Client: How does a nanobody grip a patch where greasy isoleucines lie among acidic and basic side chains? The target is a TIR domain-containing protein from Bacteroidota.

Target: MGKDLHYSIRPFIENALKHHHVVKEVKSIQIDNFYAYEVIRNGMDSVIVVLSDDYFFGENAIQKKPEILKDGGFFLKARPEGGGIEKSIPAEKLGIGRIGKLLGALNRNDFWNYEPPKKD

Starting nanobody: QVQLQESGGGLVQPGGSLRLSCAASGSISSDSVMGWYRQVPGKERELVATIFSSGRLFFADSARGRFTISRGNAKNTVYLQMNNLKPEDTAVYYCWSNIVGPGAYQTWGQGTQVTVSS

Predicted structure:
Amino acid sequence: MGKDLHYSIRPFIENALKHHHVVKEVKSIQIDNFYAYEVIRNGMDSVIVVLSDDYFFGENAIQKKPEILKDGGFFLKARPEGGGIEKSIPAEKLGIGRIGKLLGALNRNDFWNYEPPKKD
Amino acid sequence: QVQLQESGGGLVQPGGSLRLSCAASGSISSDSVMGWYRQVPGKERELVATIFSSGRLFFADSARGRFTISRGNAKNTVYLQMNNLKPEDTAVYYCWSNIVGPGAYQTWGQGTQVTVSS
């Protein structure tokens, strides 16, 4: 189901990560058919952030996440439009959501436990 | 372009060990991610192990607890130590790296055969 992201999306995400106050470095990675980042943080563990290009971030998209996330990481809905699942899975140390949730989660070493206020 | 060359493959009995080596033909940054994939004929390549620039490691479930990965002192070499080998580990093993920098890219070795058989 993966498709190439609009060319502006990855630079936007990279810029947001690089300017985050806890982020020391952002390393671009391509693993399998996904773009990803190793996000190195000051005083906390690094986070592997994998980009999904799905328009609707449903259960099928989550089940197709790459194996690199098995030990934890953040599966990012990179498209700003569309909807889907944004509830993290703490048992898997897996953060799930869009860029705003990722940026909030990065302030915690246990980023998979961060959930922003609900929006209805 | 950086080229990767694997070595250390071969035939081994179940329960045995092999150490795979991968050397880059040129300089690569210590910031580069390196790792190993394997492929059984007729199947897709699968990730086996990764060593990230931070030193963080990843292992597939099939490798966890039996394989280790390390980088050489010069950081242009990666090793995969495979212990307690099983017939299902039979595959072509490929060294892999994400080369950092402007226009970051992936590169692959040519592969080395590992055969685990009685």
């Amino acid at each position: 189901m993966g498709k190439d992201l609009h060319y502006s999306i990855r630079p936007f995400i990279e810029n947001a990560l690089k300017h985050h106050h806890v982020v020391k470095e952002v390393k671009s990675i391509q693993i399998d058919n996904f773009y990803a980042y190793e996000v190195i943080r000051n005083g906390m563990d690094s986070v592997i952030v994998v980009l999904s290009d799905d328009y609707f971030f449903g259960e099928n998209a989550i089940q197709k996440k790459p194996e690199i996330l098995k030990d934890g990481g953040f599966f990012l809905k990179a498209r700003p439009e569309g909807g889907g699942i944004e509830k993290s899975i703490p048992a898997e140390k897996l953060g799930i959501g869009r860029i705003g949730k990722l940026l909030g989660a990065l302030n915690r070493n246990d980023f998979w436990n961060y959930e922003p206020p609900k929006k209805d | 372009q950086v080229q990767l060359q694997e070595s250390g493959g071969g035939l081994v009995q179940p329960g045995g060990s092999l150490r795979l080596s991968c050397a880059a033909s040129g300089s690569i940054s210590s910031d580069s991610v390196m790792g190993w994939y394997r492929q059984v004929p007729g199947k897709e390549r699968e990730l086996v192990a990764t060593i990230f620039s931070s030193g963080r490691l990843f292992f597939a479930d099939s490798a966890r607890g039996r394989f280790t990965i390390s980088r050489g002192n010069a950081k242009n070499t990666v090793y995969l130590q495979m212990n307690n080998l099983k017939p299902e580990d039979t595959a072509v093993y490929y060294c892999w790296s994400n080369i950092v920098g402007p226009g970051a890219y992936q590169t692959w070795g040519q592969g080395t055969q590992v055969t685990v058989s009685s």

Consultant: It has to cover the hydrocarbon without stranding nearby charges. All structures and verdicts here come from computation, with no affinity measured. Numbering runs sequentially along each chain, and mutations are always in the nanobody.

Client: Take serine 53 to alanine with alanine 104 to proline. Ser53, in CDR2, lies against target Lys27 and hydrogen-bonds to Glu38; Ala104, in CDR3, grazes target Gln30.

Consultant: Predicted binding is stronger, making this the incumbent. Ala53 holds target Glu38 through its backbone, while Pro104 nestles against target Ser28, Gln30 and Tyr35. That added packing may explain the gain, though neither mutation is isolated.

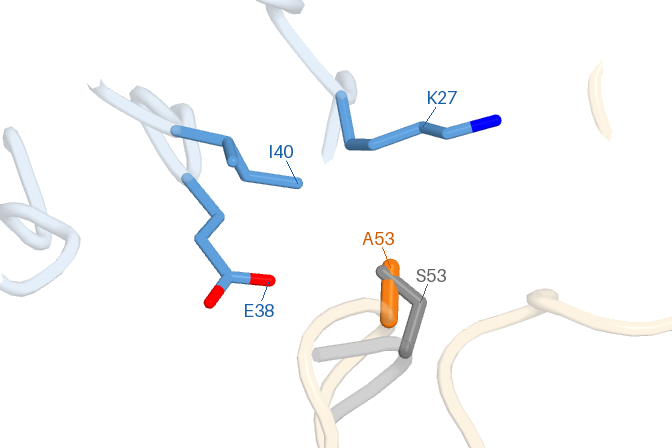
Serine 53 to alanine near target Lys27, Glu38 and Ile40, with the old side chain gray, the new orange and the target blue. Dashes in these pictures mark polar contacts in a single prediction; some don't hold up in repeat predictions, and the text doesn't count them.

Client: And arginine 56 to lysine with valine 100 to proline? Arg56, in CDR2, touches target Ile48 and bonds to the Ser46 backbone; Val100, in CDR3, has no lasting contact.

Consultant: This mutant is more likely to bind, by the model, and both mutations stay. Lys56 keeps the Ile48 contact, Ser54 bonds to target Ser46, and Pro102's backbone reaches target Arg10. Pro100 has no steady partner, but might stiffen its loop.

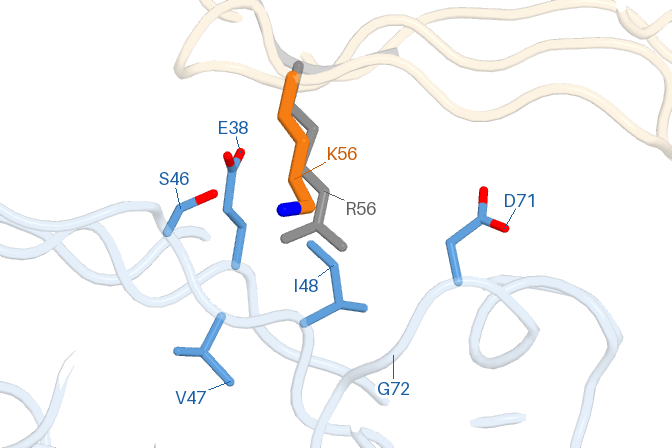
Arginine 56 to lysine near target Glu38, Ser46, Ile48 and Asp71.

Client: What about serine 29 to threonine, in CDR1? The serine just brushes target Lys27.

Consultant: Predicted binding is about the same, so the incumbent stands. Threonine finds no steady contact, suggesting a peripheral position.

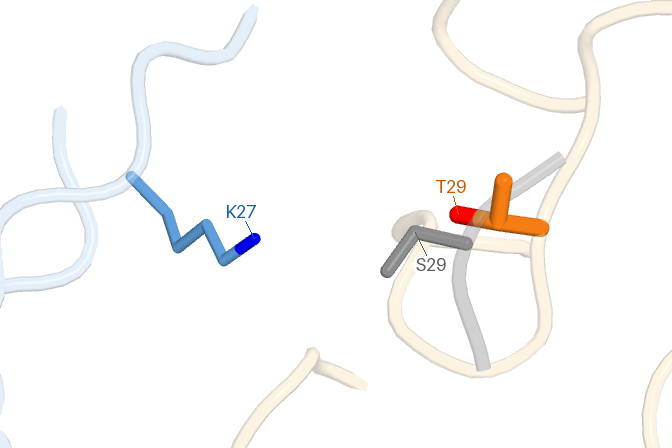
Serine 29 to threonine near target Lys27.

Client: Phenylalanine 52 to asparagine, with glutamine 106 to phenylalanine? Phe52, in CDR2, sits among target Ile29, Ile31, Glu38, Ile48 and Ile68; Gln106, in CDR3, bonds to the target's Gln30 backbone.

Consultant: Together they are predicted to be very harmful, leaving no reliable pose. A small amide probably covers isoleucines poorly, and phenylalanine cannot make glutamine's side-chain hydrogen bond. Either could contribute.

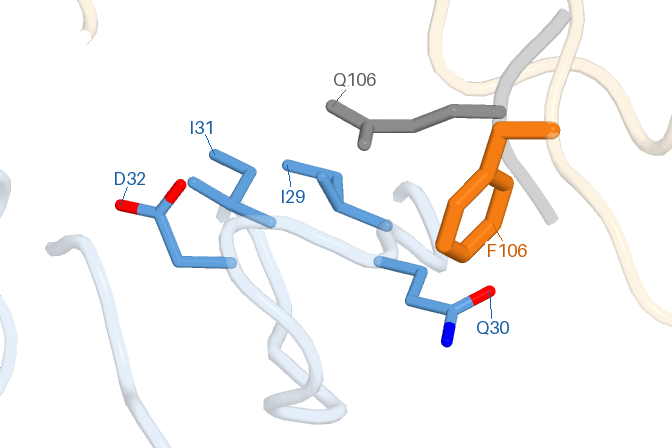
Glutamine 106 to phenylalanine, overlaid on the earlier pose, near target Ile29, Gln30, Ile31 and Asp32.

Client: Aspartate 31 to lysine? This CDR1 aspartate pairs with target Lys27 but lies near the like-charged Glu25.

Consultant: The reversal is predicted to be harmless, though no improvement, and is left out. Lys31 pairs with target Glu25 instead, apparently trading one salt bridge for another.

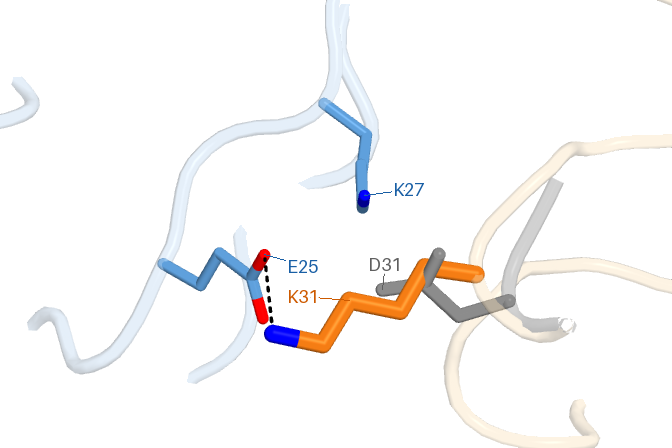
Aspartate 31 to lysine near target Glu25 and Lys27.

Client: Consider phenylalanine 52 to tyrosine with asparagine 98 to serine. Phe52 covers the isoleucine cluster; Asn98, in CDR3, touches target Ile29 and bonds to the Gln30 backbone.

Consultant: The model makes this mutant far less likely to bind, and cannot place it confidently. Tyrosine may bury a hydroxyl in greasy surroundings, or serine may fall short of the strand.

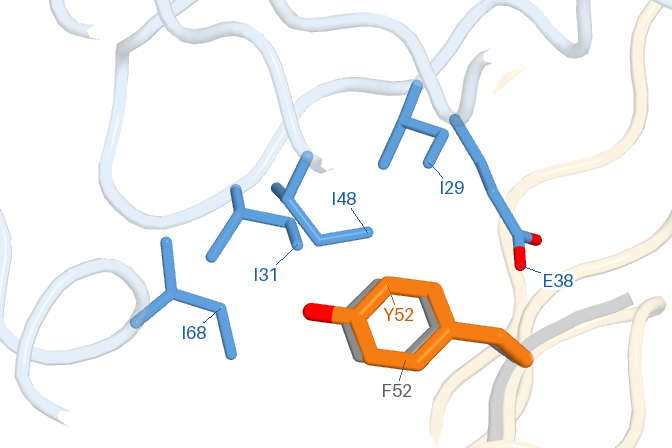
Phenylalanine 52 to tyrosine, overlaid on the earlier pose, among target Ile29, Ile31, Glu38, Ile48 and Ile68.

Client: Phenylalanine 58 to alanine, with proline 102 to glutamine? Phe58, in CDR2, rests on the target helix at Glu67 and Ile68; Pro102, in CDR3, has that backbone bond to target Arg10.

Consultant: Predicted binding is weaker. Ala58 retains only Ile68, and Gln102 has no stable partner. Reduced helix coverage and a looser loop are both plausible causes.

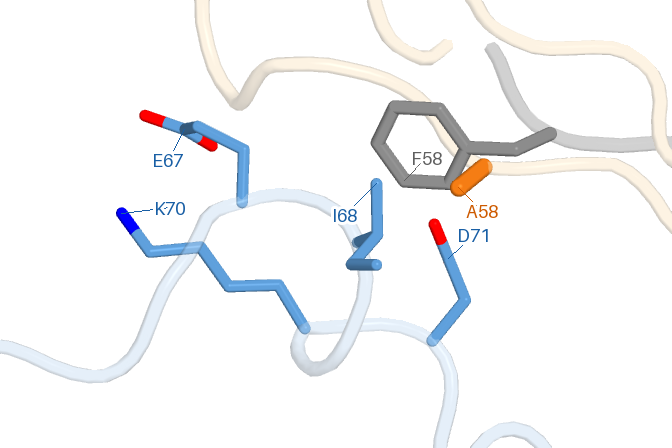
Phenylalanine 58 to alanine near target Glu67, Ile68, Lys70 and Asp71.

Client: How does alanine 53 to valine fare? The alanine touches target Lys27 and binds Glu38 through its backbone.

Consultant: It leaves predicted binding essentially unchanged, so alanine stays. Valine keeps those contacts and reaches target Ile40; there seems to be room, but little reward for filling it.

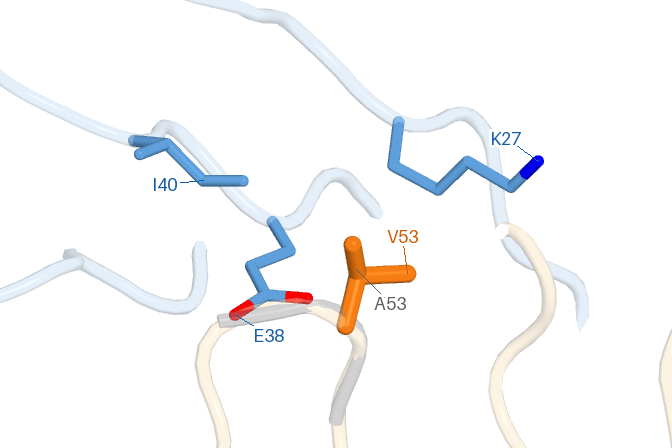
Alanine 53 to valine near target Lys27, Glu38 and Ile40.

Client: Tyrosine 105 to threonine, in CDR3? The tyrosine hardly meets target Gln30.

Consultant: The mutant is about as likely to bind, by the model, and is not adopted. Threonine makes the same glancing contact, so the ring appears dispensable here.

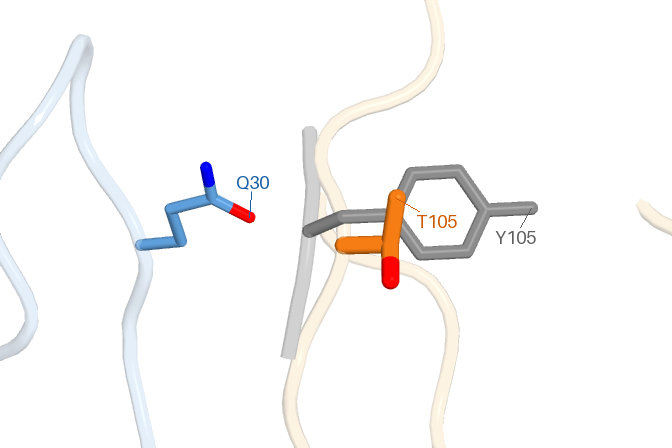
Tyrosine 105 to threonine near target Gln30.

Client: Alanine 53 to arginine, with phenylalanine 58 to tyrosine? Ala53 sits by target Lys27 and Glu38, Phe58 on target Glu67 and Ile68.

Consultant: Predicted binding is much weaker, with no trustworthy pose. Arginine could crowd its site and repel Lys27, while the added hydroxyl might disturb packing on the helix. Their effects cannot be separated.

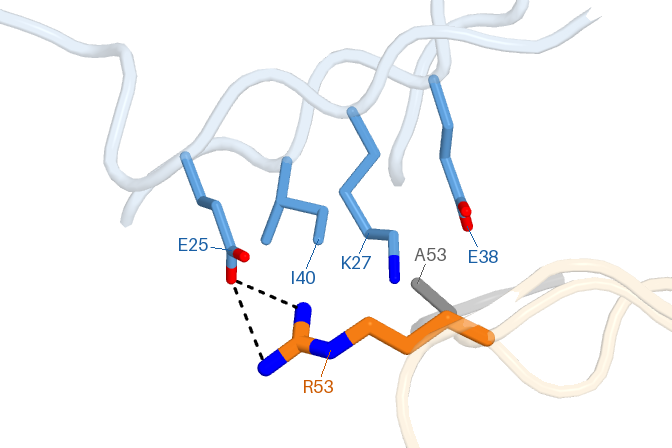
Alanine 53 to arginine near target Glu25, Lys27, Glu38 and Ile40.

Client: Glycine 103 to glutamate? This CDR3 glycine only skims target Arg10.

Consultant: That is predicted to be helpful, and the mutant becomes the incumbent. Glu103 forms a salt bridge with Arg10, the likely source of the gain. Packing shifts too: framework Leu47 meets target Ile31, while Pro104 leaves target Tyr35.

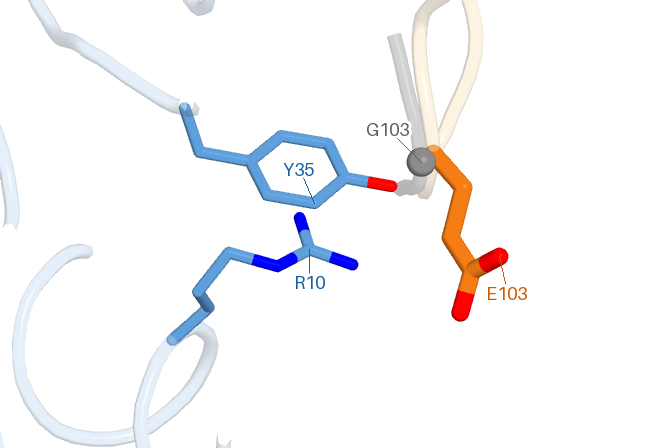
Glycine 103 to glutamate near target Arg10 and Tyr35.

Client: Glutamine 106 to methionine? Gln106 now touches target Ile31, bonds to the Asp32 backbone, and holds Gln30 through its own backbone.

Consultant: Predicted binding barely moves, and glutamine stays. Methionine keeps the backbone bond and lies against target Gln30 and Ile31, perhaps offsetting the lost bond to Asp32.

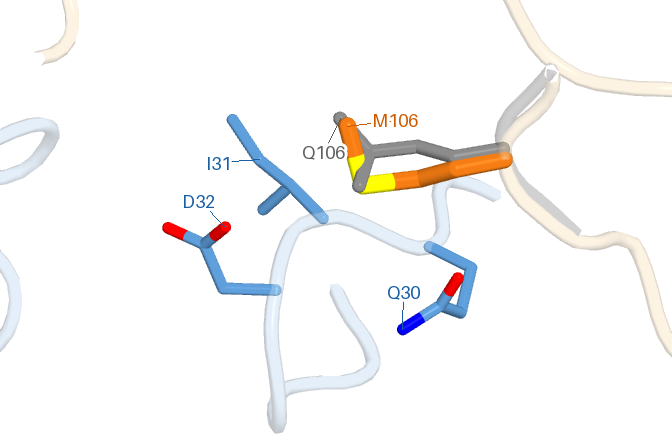
Glutamine 106 to methionine near target Gln30, Ile31 and Asp32.

Client: Asparagine 98 to lysine, with proline 104 to leucine? Asn98 bonds to the target's Gln30 backbone, and Pro104 leans on target Ser28.

Consultant: The pair is predicted to be severely harmful. Both new residues scarcely reach the target, and the backbone bonds from Pro102 and Gln106 disappear. CDR3 seems to lose its fit along the strand, through either mutation or both.

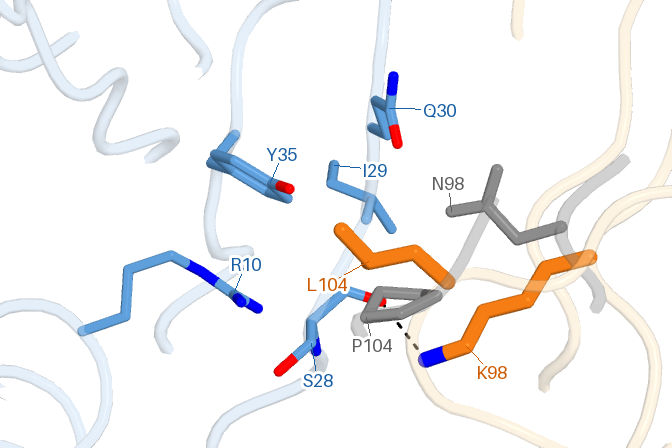
Proline 104 to leucine and asparagine 98 to lysine near target Arg10, Ser28, Ile29, Gln30 and Tyr35.

Client: Tyrosine 105 to serine? Tyr105 still only grazes target Gln30.

Consultant: This mutant is less likely to bind, by the model. Serine grazes Gln30 too, while Asn98 shifts toward target Ser28 and Ile29, and Leu47 leaves target Ile31. Direct contacts do not explain why serine differs from threonine, which was assessed before Glu103 arrived.

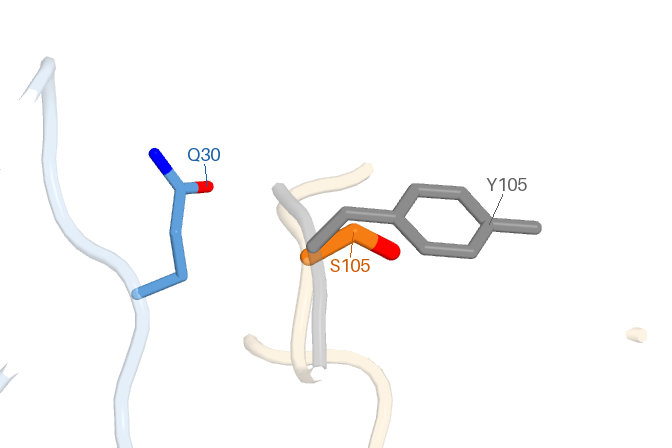
Tyrosine 105 to serine near target Gln30.

Client: Phenylalanine 52 to isoleucine, with serine 54 to glutamate? Phe52 covers target Ile29, Ile48 and Ile68; Ser54, in CDR2, bonds to target Glu38 and Ser46 and touches Ile40.

Consultant: Predicted binding is far weaker, and no convincing pose emerges. Isoleucine may not fill the ring's space, and glutamate would put negative charge beside target Glu38.

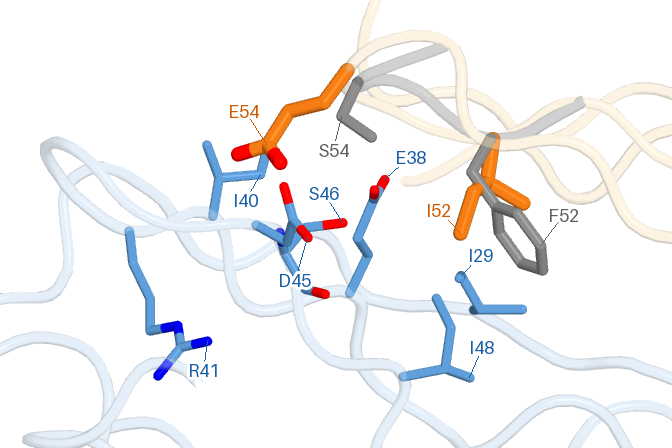
Phenylalanine 52 to isoleucine and serine 54 to glutamate, overlaid on the earlier pose, near target Ile29, Glu38, Ile40, Ser46 and Ile48.

Client: Glutamate 103 to glutamine, with proline 104 to tyrosine? Glu103 pairs with target Arg10, and Pro104 touches target Ser28.

Consultant: The combination is predicted to be harmful. Tyr104 contacts target Ser28 and Tyr35, but neutral Gln103 lets go of Arg10. Losing that salt bridge is a plausible cause, though removing proline may also matter.

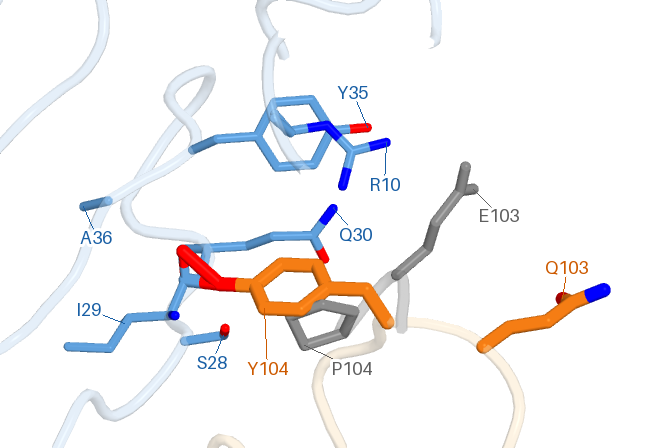
Proline 104 to tyrosine and glutamate 103 to glutamine near target Arg10, Ser28, Gln30 and Tyr35.

Client: Which design comes out best?

Consultant: The incumbent carrying Ala53, Lys56, Pro100, Glu103 and Pro104. Its predicted binding is much stronger than the starting nanobody's, with a confidently modelled interface.

Final nanobody: QVQLQESGGGLVQPGGSLRLSCAASGSISSDSVMGWYRQVPGKERELVATIFASGKLFFADSARGRFTISRGNAKNTVYLQMNNLKPEDTAVYYCWSNIPGPEPYQTWGQGTQVTVSS

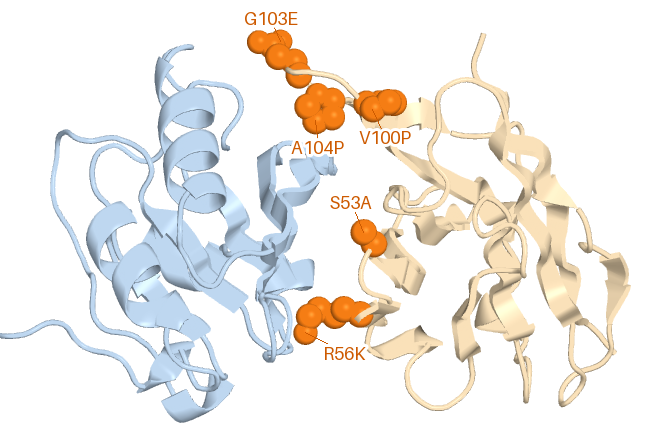
The final complex, with the target pale blue, the nanobody pale orange and mutated side chains as orange spheres.

Client: So what does this target want?

Consultant: The predictions favor hydrophobic cover for its isoleucines: Phe52 over Ile29, Ile48 and Ile68, Phe58 on the helix, and Leu47 and Trp96 on Ile31. Every mutant replacing Phe52 fares badly, though each carries another mutation.

Around that core, they favor small residues at binder positions 53 and 54 beside target Glu38, and a CDR3 that follows the strand, with Asn98 bonding to target Gln30 and Pro104 against Ser28. Opposite charges complete the rim: binder Glu103, Asp61 and Arg64 meet target Arg10, Lys70 and Asp71, respectively. Glu103 has the clearest individual support.

The predictions argue against serine at binder position 105 and, more tentatively because the mutations come paired, against long charged side chains at 53, 54 or 98, or giving up the rings at 52 and 58.